# Antibody variants against a GST N-terminal domain-containing protein

The target is a GST N-terminal domain-containing protein from Actinomycetota: MPKVVLYHAQGCHLCEKARAVLLETGQPFDEVDIAGDPQLEAAYREWLPVVEIDGERAFVYFVDPAAFRRKIAAQS

The starting Fv, with heavy (HC) and light (LC) chains each numbered sequentially: VH: QVQLVQSGAEVKKPGASVKVSCKAFGYSITRFIIHWVRQAPGQGLEWVGWIQGDNGDTNYAQKFQGRVTMTRDTSISTAYMELSRLRSDDTAVYYCARLSNRFSDENIWGQGTMVTVSS VL: DIQMTQSPSSVSASVGDRVTIACRASESIYDYLNWYQQRPGKAPQLLIYAASKLGSGVPSRFSGSGSGTDFTLTINSLQPEDFATYYCQQNDNRPLTFGGGTKLEIK

Here is the predicted structure of the unmutated complex.
């Protein structure tokens, strides 16, 4: 089972769009709010939203639903 | 101070390819997304696509899909844009840039590279 | 693609005037809107990001407003160095798209 993580922050419309894409696919995922954590802020803020699959960065800014489904299928 | 320095002007014939380089000074290109934007003479700005400096992933505008290839060489902190099957309406100044996003005012443009496709 | 429509395409004004430039998106882009200034022969430079936030080092006579589909760049007390072409640009969706530009000419 691929582990999917969405890194996000409050006030991030693109993060809300990415979340909507992930929800529509039905793939389970975890969310990490980066706000206030210096290490997460430094790693993710300027890239938000960030989607990681099995610890590897898969998407930044925009999540293409078809590309996401292909990456998940490849992890089977 | 961070700078993006691009390769020099190119003159090409229709059907040829061009490869423009963009070297980052002051930090590594692995720290940002490198955008490519072009501007035809007397015209406005058009986004061509981007490459993620950290992993080399690309996003191209649909108009250029199949004709553009963006790459980078992190060892020399340089990004490249190659455009193939050139036609006269590809004549433009091509910019590489770090563009600001919702959370950052970081905004740095290369000086531009004129690509002329002679008819 | 999100179409960005700027108006007017050109404007003539005098030093000291207040100038406004409009930008309209074909669908909501929230506040994902940048403004650039481009002087002849130069690369664009950021003025405003996130619709209303002033870029670093940009004079306070520049301001941006709006959200959703309708946006405005305002220049208060126009200076001689402000004659240039101005572009809006959305970064809510790909492809990133720019307005057609507004050329500001000094009388």

All structures and binding changes here come from computational prediction, and none is measured.

## 1. LC positions 92 and 96

In CDR-L3, LC D92 hydrogen-bonds to target H13 and forms a salt bridge with K17, while LC L96 touches target F62. What follows from D to Y at position 92 with L to P at position 96?

The variant ties in silico with the start, which remains the template. LC Y92 lies against target H13, L14 and K17, but LC P96 makes no lasting contact, and LC R94 loses its salt bridge to target D64. Gains and losses may cancel.

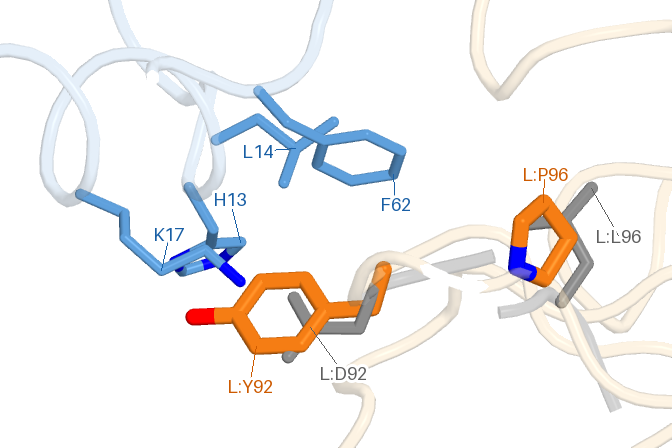
LC D to Y at position 92 and L to P at position 96, old side chains gray and new orange, with target H13, L14, K17 and F62 in blue. Dashes in these pictures mark polar contacts in a single prediction; the text follows the consensus of the predictions, so the two can differ.

## 2. HC position 104 and LC position 92

HC S104, in CDR-H3, rests against target E46, and LC D92 pairs with target K17. How does HC S to H at position 104 fare alongside LC D to R at position 92?

This pair underperforms the template badly in silico. No reliable binding arrangement emerges, so contacts cannot explain it. Arginine might repel target K17, or histidine might crowd E46.

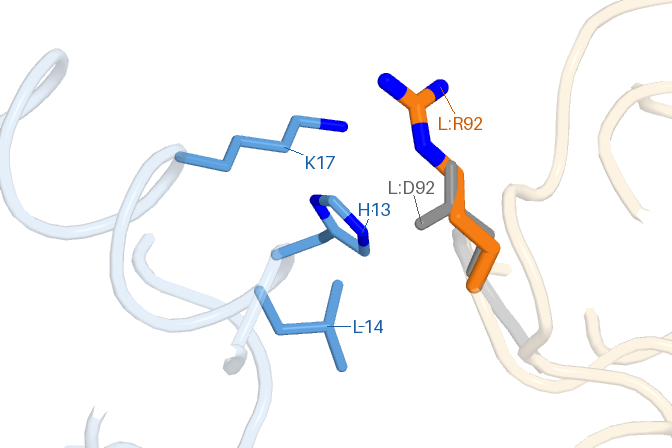
LC D to R at position 92, beside target H13, L14 and K17.

## 3. HC position 33 and LC position 94

HC I33, in CDR-H1, contacts target W47, V60 and Y61; LC R94 touches target F62 and pairs with D64. What comes of HC I to V at position 33 plus LC R to L at position 94?

The variant outperforms in silico and becomes the template. HC V33 retains only target Y61, and LC L94 meets target F62 while LC L96 loses it. The thinner contacts do not explain the gain, though leucine may suit that aromatic neighbor better than a charged residue.

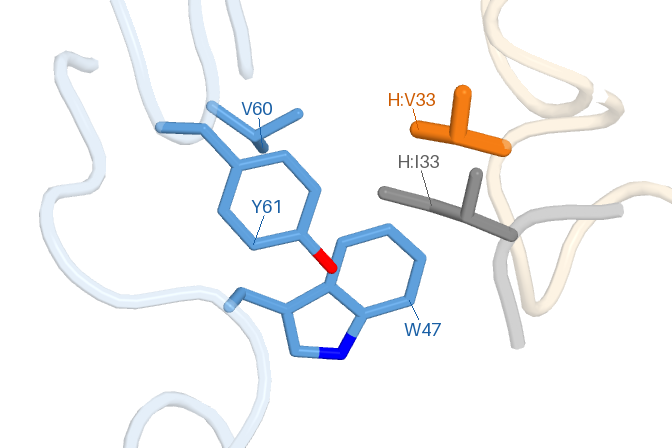
HC I to V at position 33, with target W47, V60 and Y61.

## 4. HC position 101 and LC position 30

HC N101, in CDR-H3, hydrogen-bonds to target Y61 and the E46 backbone. LC Y30, in CDR-L1, leans on target H13. What happens with HC N to L at position 101 and LC Y to N at position 30?

Together they underperform in silico. HC L101 touches target Y61 without the hydrogen bonds, while LC N30 gains one to target H13. Elsewhere, HC D54 pairs with target R57, but HC E106 approaches the like-charged target E46. That repulsion or either replacement could be responsible.

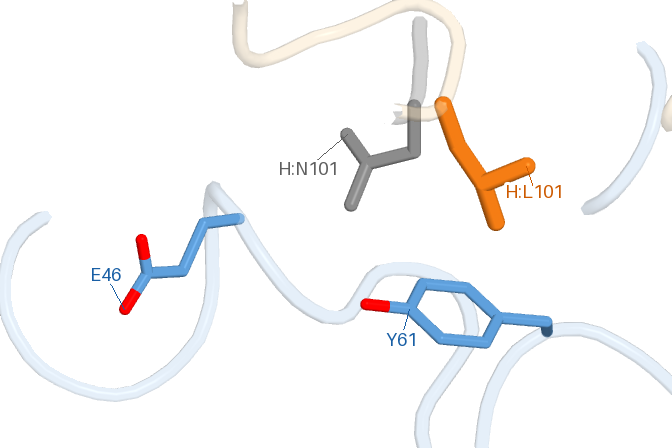
HC N to L at position 101, near target E46 and Y61.

## 5. HC position 31

HC R31, in CDR-H1, only grazes target W47. Does R to S at position 31 matter?

Performance in silico is about the same, and the template stays. Serine is just as marginal against W47, suggesting that this position contributes little.

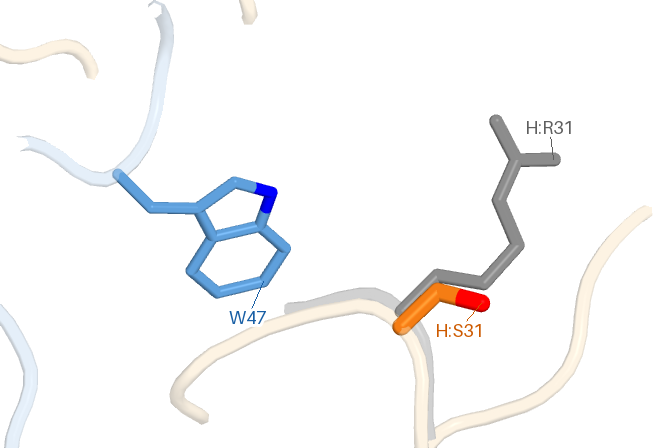
HC R to S at position 31, next to target W47.

## 6. LC position 92

LC D92 still bonds to target H13 and K17. What does D to Y at position 92 do alone?

It outperforms in silico and is carried forward. Tyrosine gives up the salt bridge and the H13 hydrogen bond, keeps its backbone bond to target K17, and settles against L14 and K17. Covering their nonpolar carbons probably repays the loss. LC P96 may have masked this benefit in variant 1, although the template also differs.

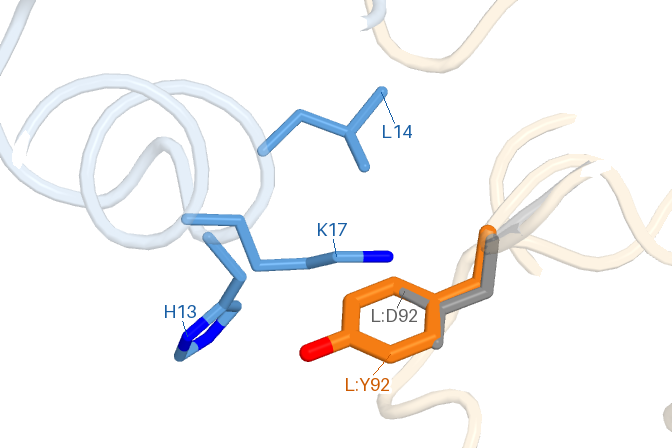
LC D to Y at position 92, with target H13, L14 and K17.

## 7. LC positions 32 and 94

LC Y32, in CDR-L1, sits against target H13 and L14 and hydrogen-bonds to their backbone; LC L94 contacts target F62. How do Y to F at position 32 and L to V at position 94 compare?

They underperform by a wide margin in silico. Both residues keep their neighbors, but the backbone bonds vanish, and HC F103 loses target C12 and L48. The missing tyrosine hydroxyl is the likelier cause, though it is not tested alone.

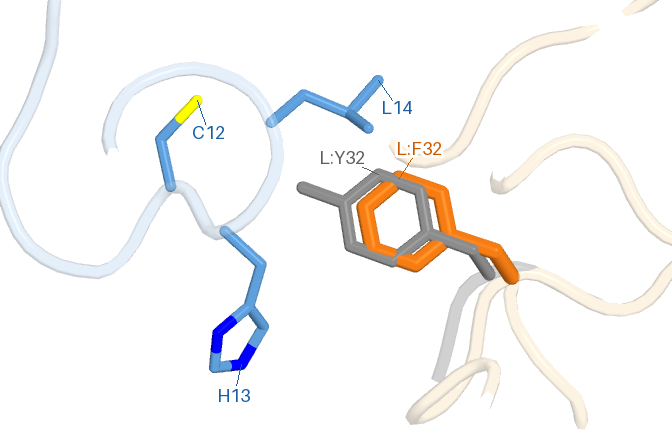
LC Y to F at position 32, beside target C12, H13 and L14.

## 8. HC position 57

In CDR-H2, HC D57 forms a salt bridge with target K71. What is the effect of D to L at position 57?

The variant draws level in silico and is not kept. Leucine meets target F59, HC D54 pairs with target R57, and HC N55 hydrogen-bonds to the target's A58 backbone. These contacts may offset the lost bridge, or the bridge may matter little.

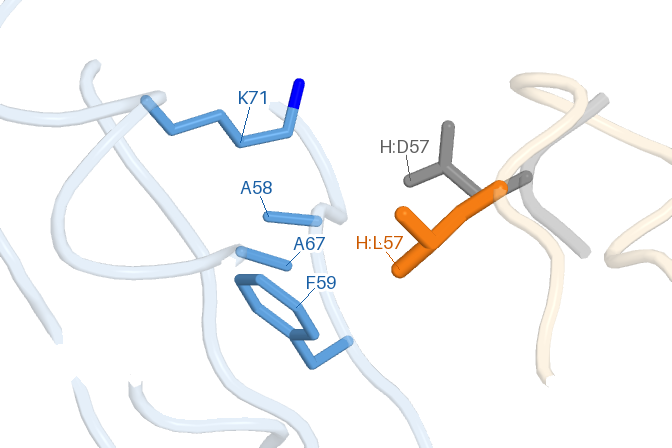
HC D to L at position 57, among target A58, F59, A67 and K71.

## 9. LC position 93

LC N93, in CDR-L3, hydrogen-bonds to target K17. What does N to D at position 93 bring?

Little changes in silico, so asparagine stays. Aspartate forms a salt bridge with K17, but the cost of stripping water from the charges may cancel their attraction.

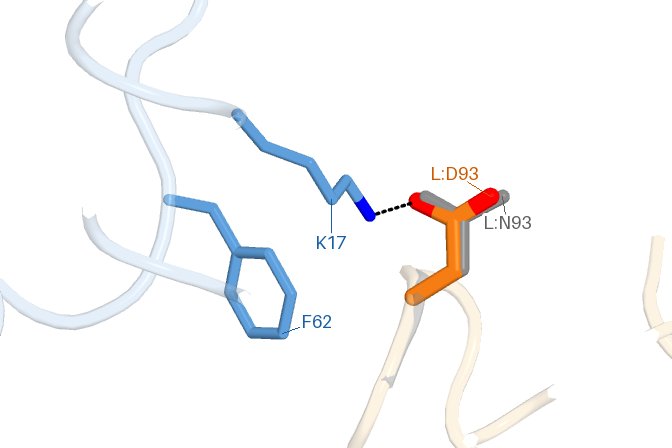
LC N to D at position 93, near target K17 and F62.

## 10. LC positions 30, 32 and 94

LC Y30 touches target H13, LC Y32 bonds to the target's H13 and L14 backbone, and LC L94 meets target F62. What results from Y to D at position 30, Y to M at position 32 and L to F at position 94?

In silico, the combination underperforms severely. LC D30 and F94 keep their partners, but LC M32 merely touches target L14. HC N101 loses target Y61 and LC Y92 loses target L14, while HC D54 gains target W47 and R57. Removing LC Y32 plausibly unsettles the interface, though the other replacements may contribute.

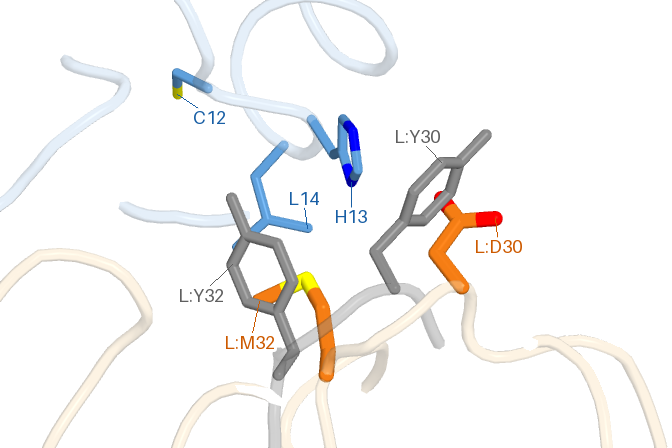
LC Y to M at position 32 and Y to D at position 30, with target C12, H13 and L14.

## 11. HC position 57

The template retains the salt bridge from HC D57 to target K71. What about D to G at position 57?

Glycine roughly matches aspartate in silico, leaving the template unchanged. It makes no persistent target contact, so the bridge appears dispensable even without a substitute.

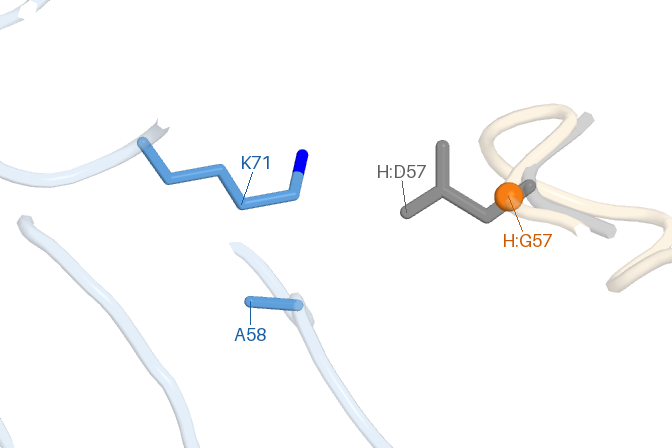
HC D to G at position 57, beside target A58 and K71.

## 12. LC positions 32 and 93

LC Y32 hydrogen-bonds to the target backbone at H13 and L14, and LC N93 to target K17. Where do Y to F at position 32 and N to W at position 93 lead?

The variant greatly underperforms in silico, and its placement is too uncertain to interpret. Tryptophan's bulk may interfere, but the shared feature with variants 7 and 10 is the loss of the LC Y32 hydroxyl.

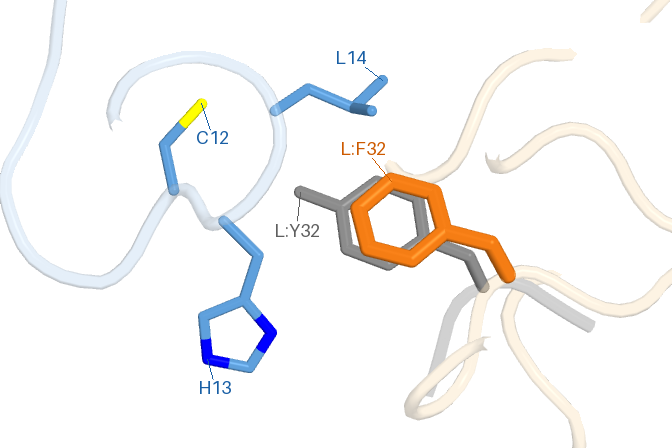
LC Y to F at position 32, shown with target C12, H13 and L14.

## 13. LC position 92

LC Y92 covers target L14 and K17. How does Y to W at position 92 perform?

The two are comparable in silico, and tyrosine stays. Tryptophan keeps those contacts and the backbone bond and also reaches target H13, while HC R98 loses its salt bridge to target E46. Either large aromatic seems to suit this helical surface.

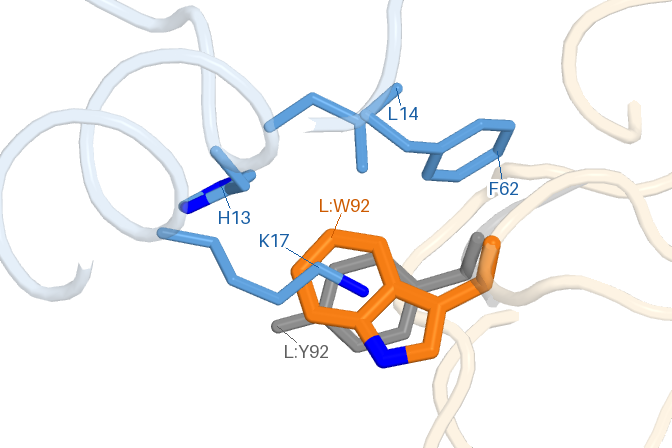
LC Y to W at position 92, among target H13, L14, K17 and F62.

## 14. HC positions 32, 101 and 106

HC F32, in CDR-H1, only brushes target W47. In CDR-H3, HC N101 bonds to target E46 and Y61, and HC E106 hardly reaches target E46. What follows from F to V at position 32, N to I at position 101 and E to K at position 106?

This set outperforms in silico and becomes the template. HC V32 nestles against target W47, HC I101 touches target Y61 without hydrogen bonds, and HC K106 forms a salt bridge with target E46. HC D54 also meets target R57, while HC V33 loses target Y61. Turning a potential repulsion into attraction is a plausible explanation, but no replacement is isolated.

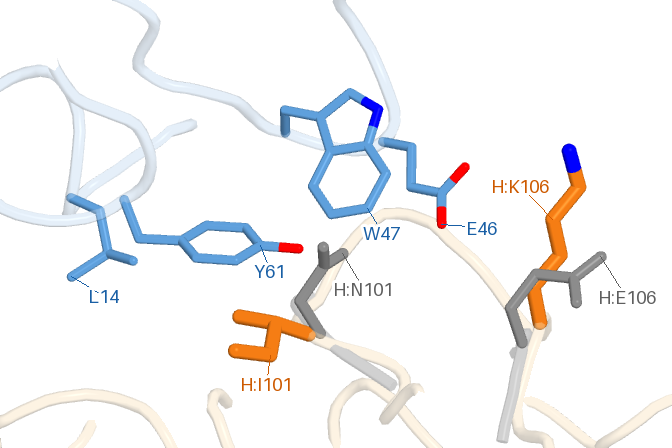
HC N to I at position 101 and E to K at position 106, with target L14, E46, W47 and Y61.

## 15. HC position 101

HC I101 now rests on target Y61. Does I to V at position 101 make a difference?

Valine is on a par in silico and is not adopted. It still reaches Y61, so isoleucine's extra carbon probably adds little.

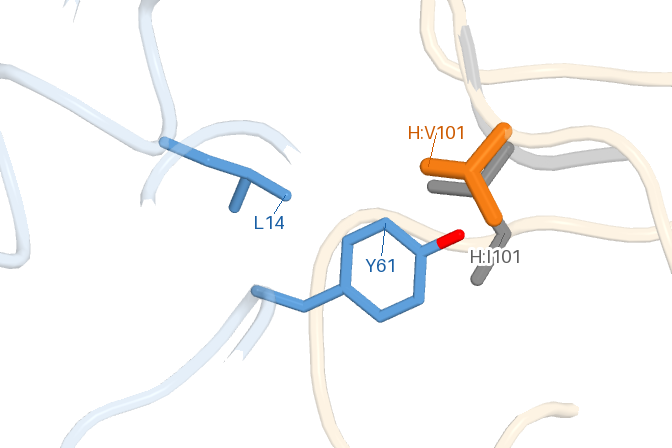
HC I to V at position 101, near target L14 and Y61.

## What the predictions favor

Variant 14, which inherits the replacements of variants 3 and 6, is the best overall and far outperforms the start in silico: VH: QVQLVQSGAEVKKPGASVKVSCKAFGYSITRVVIHWVRQAPGQGLEWVGWIQGDNGDTNYAQKFQGRVTMTRDTSISTAYMELSRLRSDDTAVYYCARLSIRFSDKNIWGQGTMVTVSS VL: DIQMTQSPSSVSASVGDRVTIACRASESIYDYLNWYQQRPGKAPQLLIYAASKLGSGVPSRFSGSGSGTDFTLTINSLQPEDFATYYCQQNYNLPLTFGGGTKLEIK

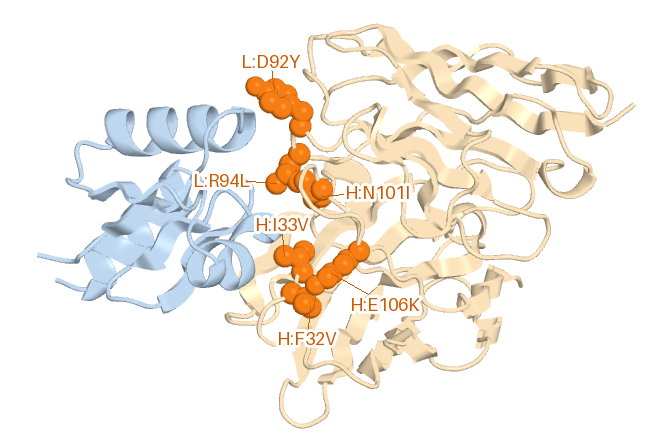
The final complex, target pale blue and binder pale orange, with side chains that differ from the start as orange spheres.

Around target H13, L14 and K17, the predictions favor tyrosine at LC 32, supplying both a ring and backbone hydrogen bonds, and tyrosine or tryptophan at LC 92. Near target E46 they favor positive charge, from HC R98 and K106. Target W47, Y61 and F62 accept modest nonpolar side chains: valines at HC 32 and 33, isoleucine or valine at HC 101, and leucine at LC 94. Support for these and for HC K106 comes from combined replacements.

HC W50, against target Y61 and F62, and HC F103, against target C12, R45 and L48, also carry the modelled interface but are never varied. HC 31, HC 57 and LC 93 tolerate the single replacements tried.

The predictions argue most consistently against replacing LC Y32, although it never changes alone, and also against combining LC R92 with HC H104. An added salt bridge does not by itself ensure stronger predicted binding.